The target was a HutD/Ves family protein from Microbacteriaceae, possibly a single domain of it. Its site was a patch of β-strands and adjoining loops, faced by a helical minibinder of 88 residues. All structures and outcomes here were computed, and none came from an experiment.

Target sequence: MSHRTQTELGIIRPSDVEPEQWANGLGATRVMAAQPAWRISIAEIEGRMPFSFFPGVDRVLVPLSAWGVALEIEDDHHWICAHSAVSFRGEDRVIGQTGLRRTTVVNVMTRRSRARLDCEIRRGPGMDAEDVDAFVVLGGQVSAGAGWLPQGTVILRAAEPRTVSSETGSVALLRWCHFSKSSANQP

Starting binder: RYRFELTLSNARNSREAFDRFIRVRERAERILAAAGSDPPDEDDARPLSADDAASLLGEGDPASVRALLDALDATDDPDVVFRILARV

Co-folded model of the target and the binder:
């Protein structure tokens, strides 16, 4: 069977996705899920590098590796630890620096004109929630009905069973508010 | 929460935390760059506590730094990394 069931189509593991090497050889990217307004990817980066310019895109980055990543965002300097989210614009000047090992990060890009992302980091128990468009497994033992899911697994709204559970694991909960003509904005 | 706020337990998103991260990386790089070959005897390493990992960096030998890196690969607990950074 070369295709997943409906439940498996809603659950994308990093091993399901071929990595694409960067032209500079310093990293690789797995595009885990994509829609017209947003994209969830997992990138492996090493060393010191400027981030690419992505006009009109809002970004959220969550390190999966224990070292996290050191970021210079414009004139600000940050160390972003594992399982913490940082938000910035695709137009920002960002320089990333990793530790001695490559750093794996979750990268969520949202077209600013199309949607606004609400990203919450949640640790078990009580991990599941209403109106979540996607979960990303950050670490620990996390399940969506069958067996433990590897770090970086994306669980989409369409997955069945959808109940995400863990005692001690962590997920990123992703909700997009899509813009439409004359729609009200969140406060 | 994905917002960055500094609390007593979290200096992760500050200039001080950035500088400490860079110092730890630079110290480990110097130690590993000074390394010769080491014996290939690795099997599954025992998990290390945060205190043991921080002590390994303090010892300054290449085997200790490699054990630290392996321990960090085996955990995603930011408190382990934070405690290491606090010792630099």
């Amino acid at each position: 069977m070369s295709h997943r069931t409906q439940t498996e189509l809603g659950i994308i593991r990093p091993s399901d996705v071929e990595p694409e090497q960067w032209a500079n050889g310093l990293g690789a990217t797995r595009v885990m899920a994509a829609q017209p307004a947003w994209r969830i990817s997992i990138a492996e980066i090493e060393g010191r590098m400027p981030f690419s310019f992505f006009p009109g895109v809002d970004r959220v980055l969550v390190p999966l590796s224990a070292w996290g990543v050191a970021l210079e965002i414009e004139d600000d300097h940050h160390w972003i630890c594992a399982h913490s989210a940082v938000s910035f614009r695709g137009e920002d000047r960002v320089i990333g620096q990793t530790g001695l090992r490559r750093t794996t990060v979750v990268n969520v890009m949202t077209r600013r004109s199309r949607a606004r992302l609400d990203c919450e980091i949640r640790r078990g128990p009580g991990m599941d929630a209403e109106d979540v468009d996607a979960f990303v497994v950050l670490g620990g033992q996390v399940s969506a009905g069958a067996g433990w899911l590897p770090q970086g697994t994306v669980i989409l709204r369409a997955a069945e069973p959808r109940t995400v559970s863990s005692e001690t694991g962590s997920v990123a909960l992703l909700r997009w508010c899509h813009f439409s003509k004359s729609s009200a904005n969140q406060p | 929460r994905y917002r960055f706020e500094l609390t007593l337990s979290n200096a992760r998103n500050s200039r001080e935390a950035f500088d400490r991260f860079i110092r730890v990386r630079e110290r480990a790089e110097r130690i590993l760059a000074a390394a010769g070959s080491d014996p290939p005897d690795e099997d599954d390493a025992r998990p290390l506590s945060a205190d043991d990992a921080a002590s390994l960096l303090g010892e300054g030998d290449p085997a200790s730094v490699r054990a630290l890196l392996d321990a960090l690969d085996a955990t995603d607990d930011p408190d382990v990394v934070f405690r290491i950074l606090a010792r630099v």

Each trial mutated the best binder so far, called the parent. Mutations always refer to the binder.

Trial 1 combined p.Phe4His and p.Leu6Ile in a loop. Phe4 had grazed target Ala85, and Leu6 had no steady contact. Under these mutations, predicted affinity hardly moved, and the parent stayed. The variant had no reliable pose from which to read contacts.

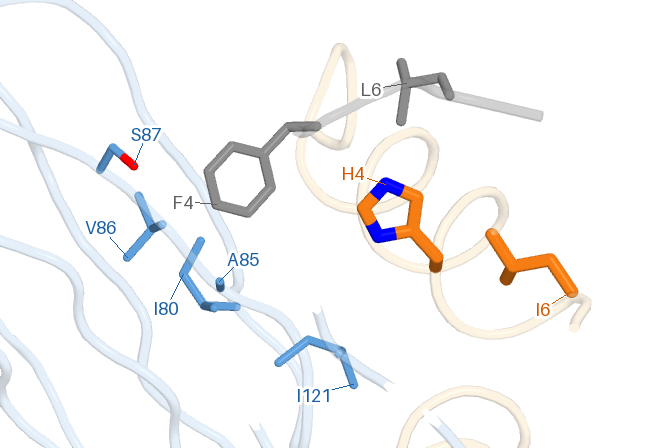
p.Phe4His and p.Leu6Ile near target Ala85, Val86 and Ser87, with old side chains gray, new ones orange and target residues blue. Throughout, dashed lines are the polar contacts of just the one model drawn; a bond that most other predictions lack is treated as absent in the text.

Trial 2 made p.Phe4Ile, p.Phe21Val and p.Asp76Gln. Phe21, in helix 1, had rested against target Trp67, Ala70, Trp79, Thr98 and Gly99, while Asp76 touched target His83 and Phe4 brushed target Ala85. The set made predicted binding weaker and left the pose uncertain. Valine probably could not fill the ring's space, though that change was not isolated.

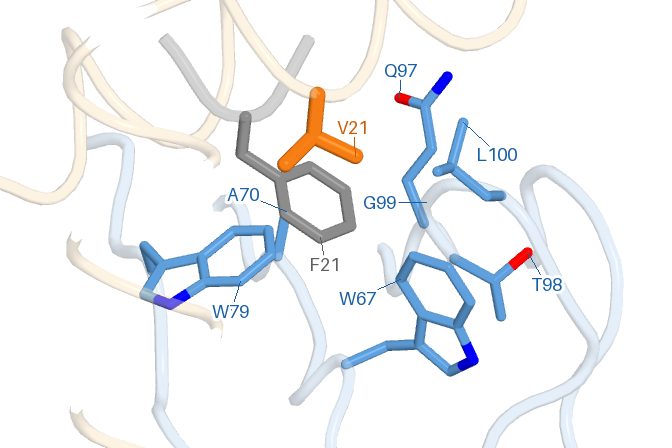
p.Phe21Val beside target Trp67, Ala70 and Trp79.

Trial 3 introduced p.Ile22Leu, p.Glu29Leu and p.Thr75Glu, whose original residues met target Gln97, Leu100 and, faintly, Ala66, respectively. Afterward, computed affinity was lower. With no dependable pose, the cause remained unclear.

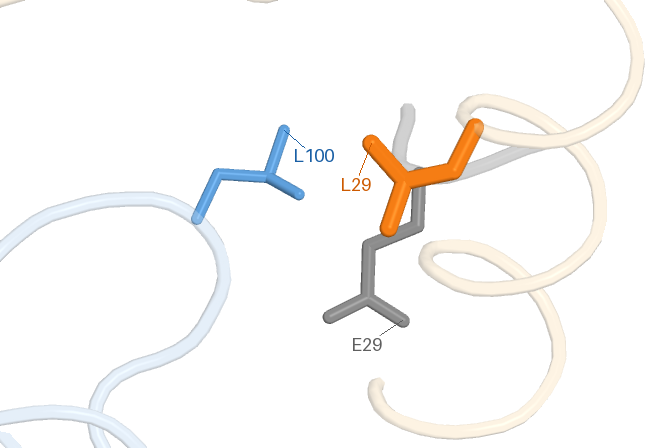
p.Glu29Leu beside target Leu100.

Trial 4 brought together p.Leu6Ile, p.Leu72Ile and p.Val81Met. Leu6 had no lasting contact, Leu72 in helix 3 touched target Trp67, and Val81 in helix 4 touched target Ala66 and Trp79. Expected affinity increased greatly, and this became the parent.

In a shifted pose, Ile6 reached target Ala85 and Val86, Ile72 covered target Ala66 and Trp67, and Met81 touched both tryptophans. Binder Asn13 gained hydrogen bonds to target His78 and Cys81, and binder Phe18 reached target Trp79. Binder Val24, Asp76 and Pro78 lost their contacts with target Trp67, His83 and Cys81, respectively. Long, flexible methionine plausibly fitted the two indole rings better than valine, but credit belonged to the whole set.

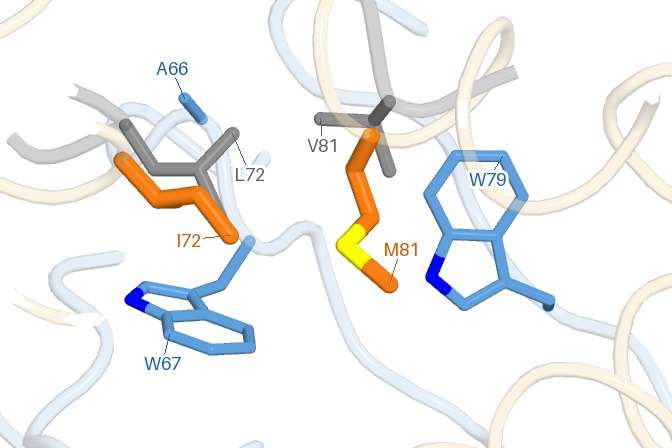
p.Val81Met and p.Leu72Ile with target Ala66, Trp67 and Trp79.

Trial 5 tested two loop mutations, p.Asn13Val and p.Pro78Thr. Asn13 had touched target Ile80 and hydrogen-bonded to target His78 through its own backbone and to the backbone of target Cys81. Pro78 lay against target Ala82 and His83. Modelled affinity moved sharply downward, and no clear pose emerged. Valine's side chain cannot hydrogen-bond and threonine lacks proline's rigidity, so either could have unsettled its loop.

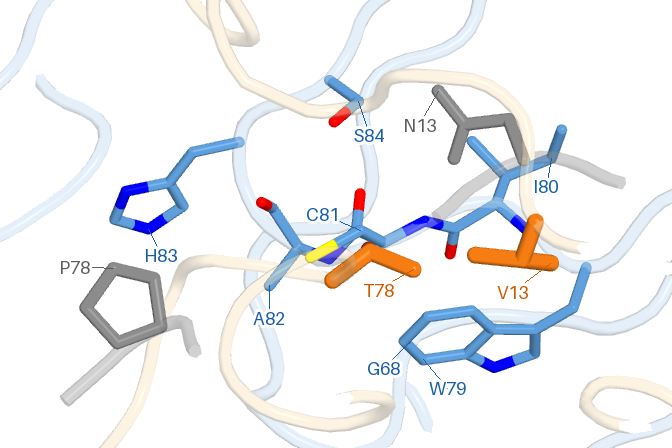
p.Asn13Val and p.Pro78Thr near target Ile80, Cys81, Ala82 and His83.

Trial 6 changed helix 3 with p.Leu69Ala and p.Asp70Asn. Leu69 had contacted target Trp67, Leu100 and Arg101, and Asp70 formed a salt bridge with that arginine. The pair made predicted binding stronger and was carried forward. Ala69 kept only Trp67, Asn70 hydrogen-bonded to Arg101, and binder Phe18 lost target Trp79. Less contact did not readily explain a gain, although a smaller residue may have eased crowding.

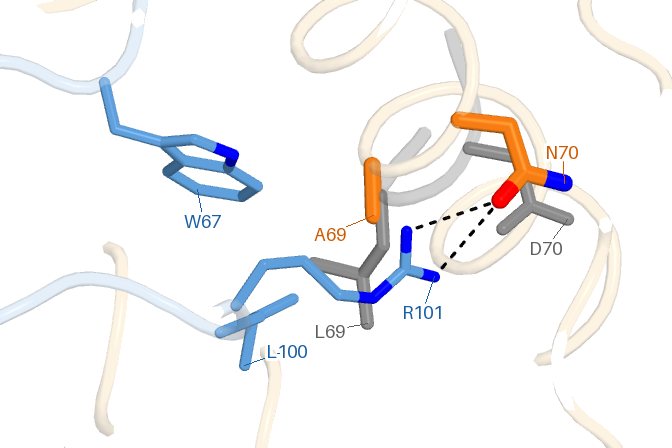
p.Leu69Ala and p.Asp70Asn with target Trp67, Leu100 and Arg101.

Trial 7 placed p.Asp79Leu and p.Leu85Val in helix 4. Asp79 had formed a salt bridge with target Arg123, and Leu85 leaned on target Trp79. After these mutations, computed affinity was much lower, with no trustworthy pose. Removing a charge partner and shortening a hydrophobic side chain could both have contributed.

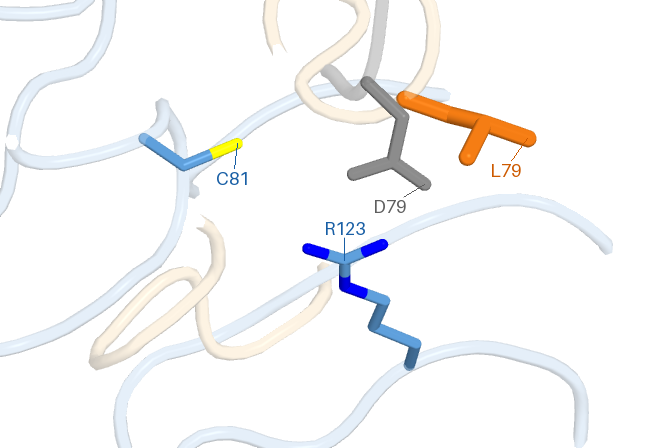
p.Asp79Leu near target Cys81 and Arg123.

Trial 8 paired p.Phe4His with p.Ala67Arg. Phe4 by then skimmed target Ser87, and Ala67 in helix 3 had no steady partner. Expected affinity increased, making this the parent. His4 settled against target Ile73, while Arg67 still made no stable contact. A smaller, more polar ring may have suited this edge of the site. However, the same histidine had brought no gain in trial 1, so either the new background or Arg67 could have mattered.

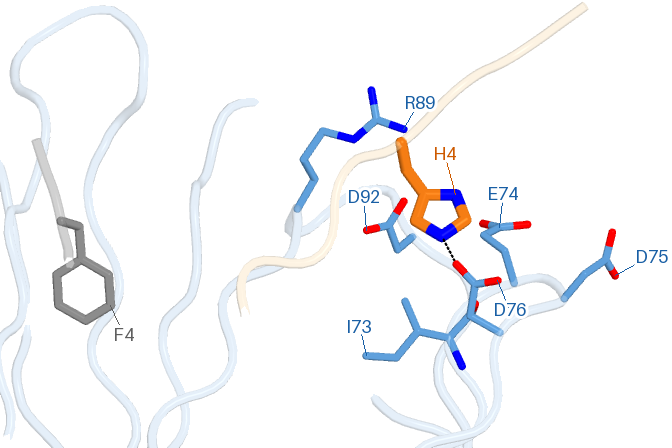
p.Phe4His near target Ile73, Asp76, Arg89 and Asp92.

Trial 9 made p.Ile72Gln, p.Pro78Glu and p.Met81Ile. Ile72 and Met81 had together covered target Ala66, Trp67 and Trp79, while Pro78 met target Ala82 and His83. Predicted affinity fell steeply, and the pose was unresolved. Polar glutamine and shorter, branched isoleucine probably covered the aromatic surface poorly, and losing proline may have added to the cost.

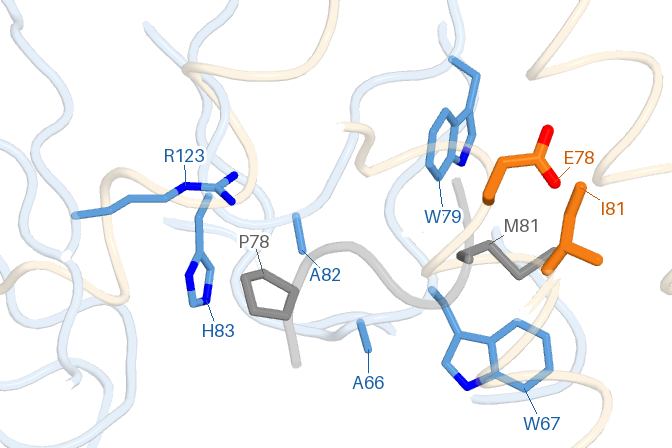
p.Pro78Glu and p.Met81Ile near target Trp67, Trp79, Ala82 and His83.

Trial 10 combined p.Glu5Gly, p.Ile22Val and p.Val65Ser. Ile22 had pressed on target Gln97, whereas Glu5 and Val65 only brushed target Ser87 and Leu100, respectively. These made modelled binding much weaker, without a credible pose. Glycine may have loosened the loop, and the other substitutions removed hydrophobic bulk from helices.

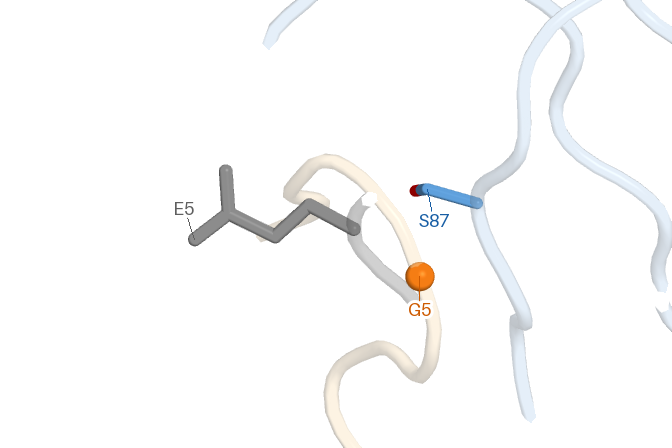
p.Glu5Gly beside target Ser87.

Trial 11 tried p.Glu5Tyr, p.Glu29Arg and p.Leu32Met. The glutamates had grazed target Ser87 and Leu100, respectively, and Leu32 in helix 1 sat against that leucine. Afterward, computed affinity was far lower and the binder could not be placed reliably. Such modest original contacts did little to explain the drop.

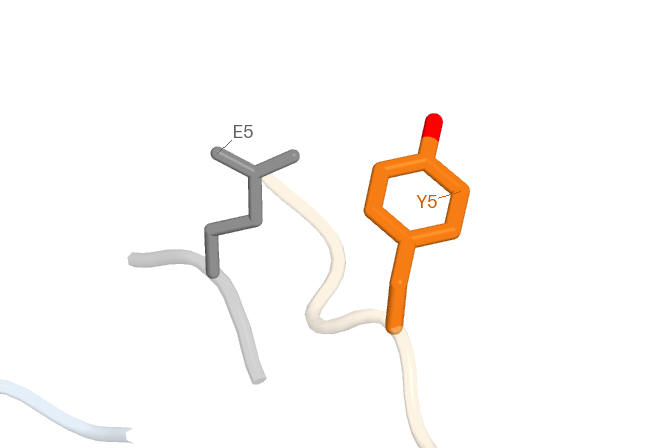
p.Glu5Tyr, with no target residue near enough to draw.

Trial 12 altered helix 3 with p.Val65Ala, p.Asn70Leu and p.Asp73Leu. Val65 had skimmed target Leu100, and Asn70 hydrogen-bonded to target Arg101. Asp73 lay against that arginine, formed a salt bridge with it and hydrogen-bonded to target Trp67. Expected affinity decreased greatly, and no pose was convincing. The leucines presumably deprived the arginine of its polar partners.

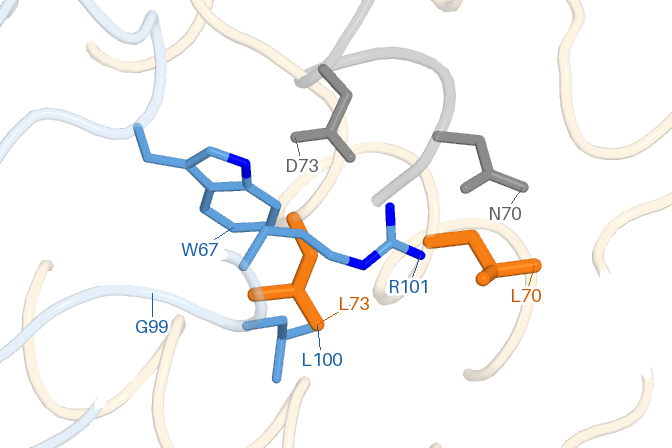
p.Asp73Leu and p.Asn70Leu near target Trp67 and Arg101.

Trial 13 made p.Ala35Gly in helix 1 and p.Ser55Arg in helix 2, where neither residue had steadily touched the target. Predicted affinity moved far downward. The replacements made no steady contact either, but binder Asp79 lost its salt bridge to target Arg123, and binder Arg12 no longer sat near that like charge. The effect seemed indirect, perhaps through glycine weakening the helix.

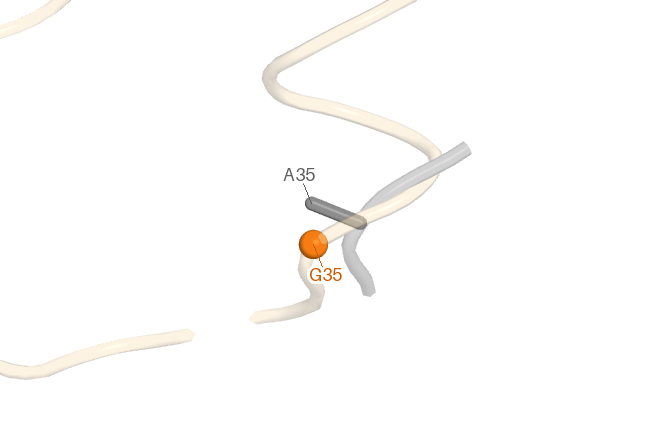
p.Ala35Gly, with no target residue within drawing range.

Trial 14 introduced p.His4Phe, p.Ile22Gln and p.Met81Arg. His4 had touched target Ile73, Ile22 target Gln97, and Met81 both target tryptophans. The combination made computed binding much weaker and gave no firm pose. Burying a charge in methionine's place was a plausible cause, though the other mutations could have shared the blame.

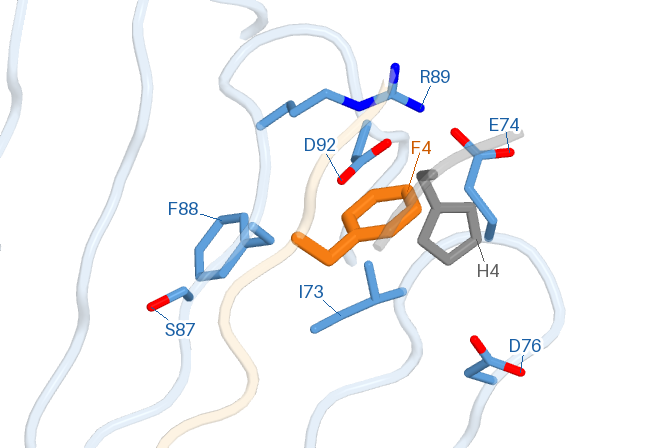
p.His4Phe near target Ile73, Ser87, Arg89 and Asp92.

Trial 15 paired p.Arg66Leu with p.Asn70Gln. Arg66 had only brushed target Arg101, to which Asn70 hydrogen-bonded. After the change, modelled affinity was much lower and the pose was in doubt. Glutamine kept the amide, but its extra length may have misplaced it, or leucine may have suited this polar neighborhood poorly.

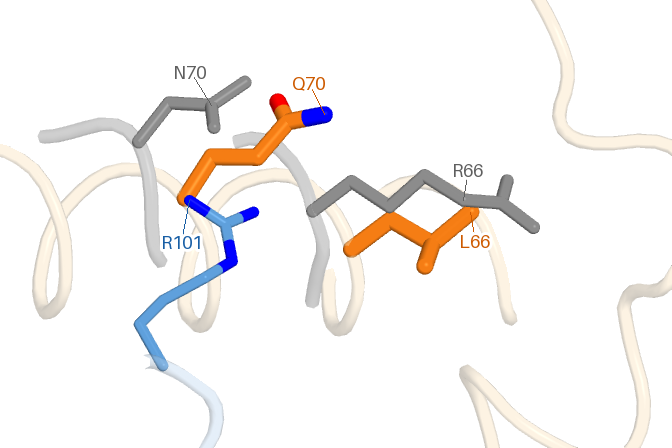
p.Asn70Gln and p.Arg66Leu beside target Arg101.

Trial 16 made p.Ser14Thr and p.Phe82Arg. Ser14, in a loop, had lightly touched target His77, His78 and Trp79, and Phe82 in helix 4 rested on that tryptophan. Expected affinity decreased sharply. In a shifted pose, Thr14 sat against His78 and Trp79, while Arg82 found no steady partner. Binder Asn13 lost its hydrogen bond to target His78 and its contact with target Ile80, and binder Arg12 moved away from target Arg123. Lost aromatic packing and a displaced loop probably outweighed the threonine's contacts.

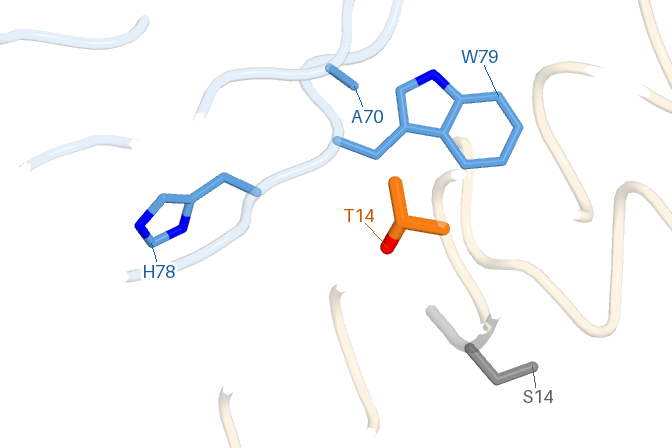
p.Ser14Thr near target Ala70, His78 and Trp79.

The best design overall came from trial 8 and carried p.Phe4His, p.Leu6Ile, p.Ala67Arg, p.Leu69Ala, p.Asp70Asn, p.Leu72Ile and p.Val81Met. Its predicted binding was far stronger than that of the starting binder, and its interface was modelled with confidence.

Final binder: RYRHEITLSNARNSREAFDRFIRVRERAERILAAAGSDPPDEDDARPLSADDAASLLGEGDPASVRRLANAIDATDDPDVMFRILARV

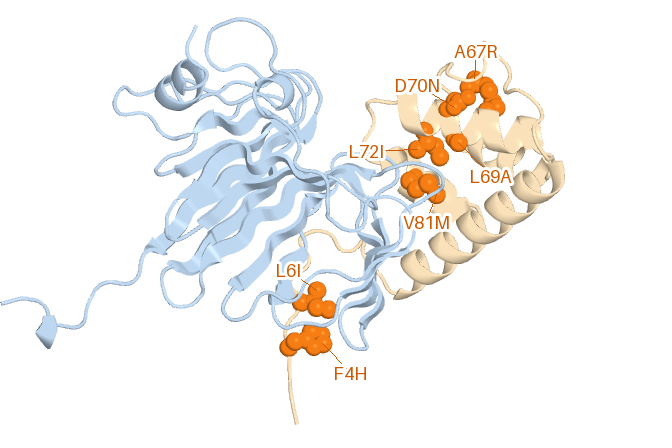
The final complex, with the target pale blue, the binder pale orange and side chains differing from the start as orange spheres.

The predictions favored hydrophobic cover for target Trp67 and Trp79, supplied by binder Phe21, Ile72, Met81, Phe82 and Leu85, with a small alanine at 69. Along helix 1, Phe18 spanned target Ala70 to Glu72 plus His77 and His78, Ile22 met target Gln97, and Arg25 hydrogen-bonded to target Gln97 and Thr98. Around that core, they favored short polar or acidic partners: binder Asn70 and Asp73 for target Arg101, binder Asp79 for target Arg123, and binder Asn13 for target His78 and Cys81. Binder His4 and Pro78 held the edges.

Because mutations always came in groups, these single-position preferences remained inferences. The predictions argued against shrinking the core aromatics, putting polar or charged residues at binder positions 72, 81 or 82, replacing the polar partners with hydrophobic ones, and introducing glycine into helix 1, even away from the interface.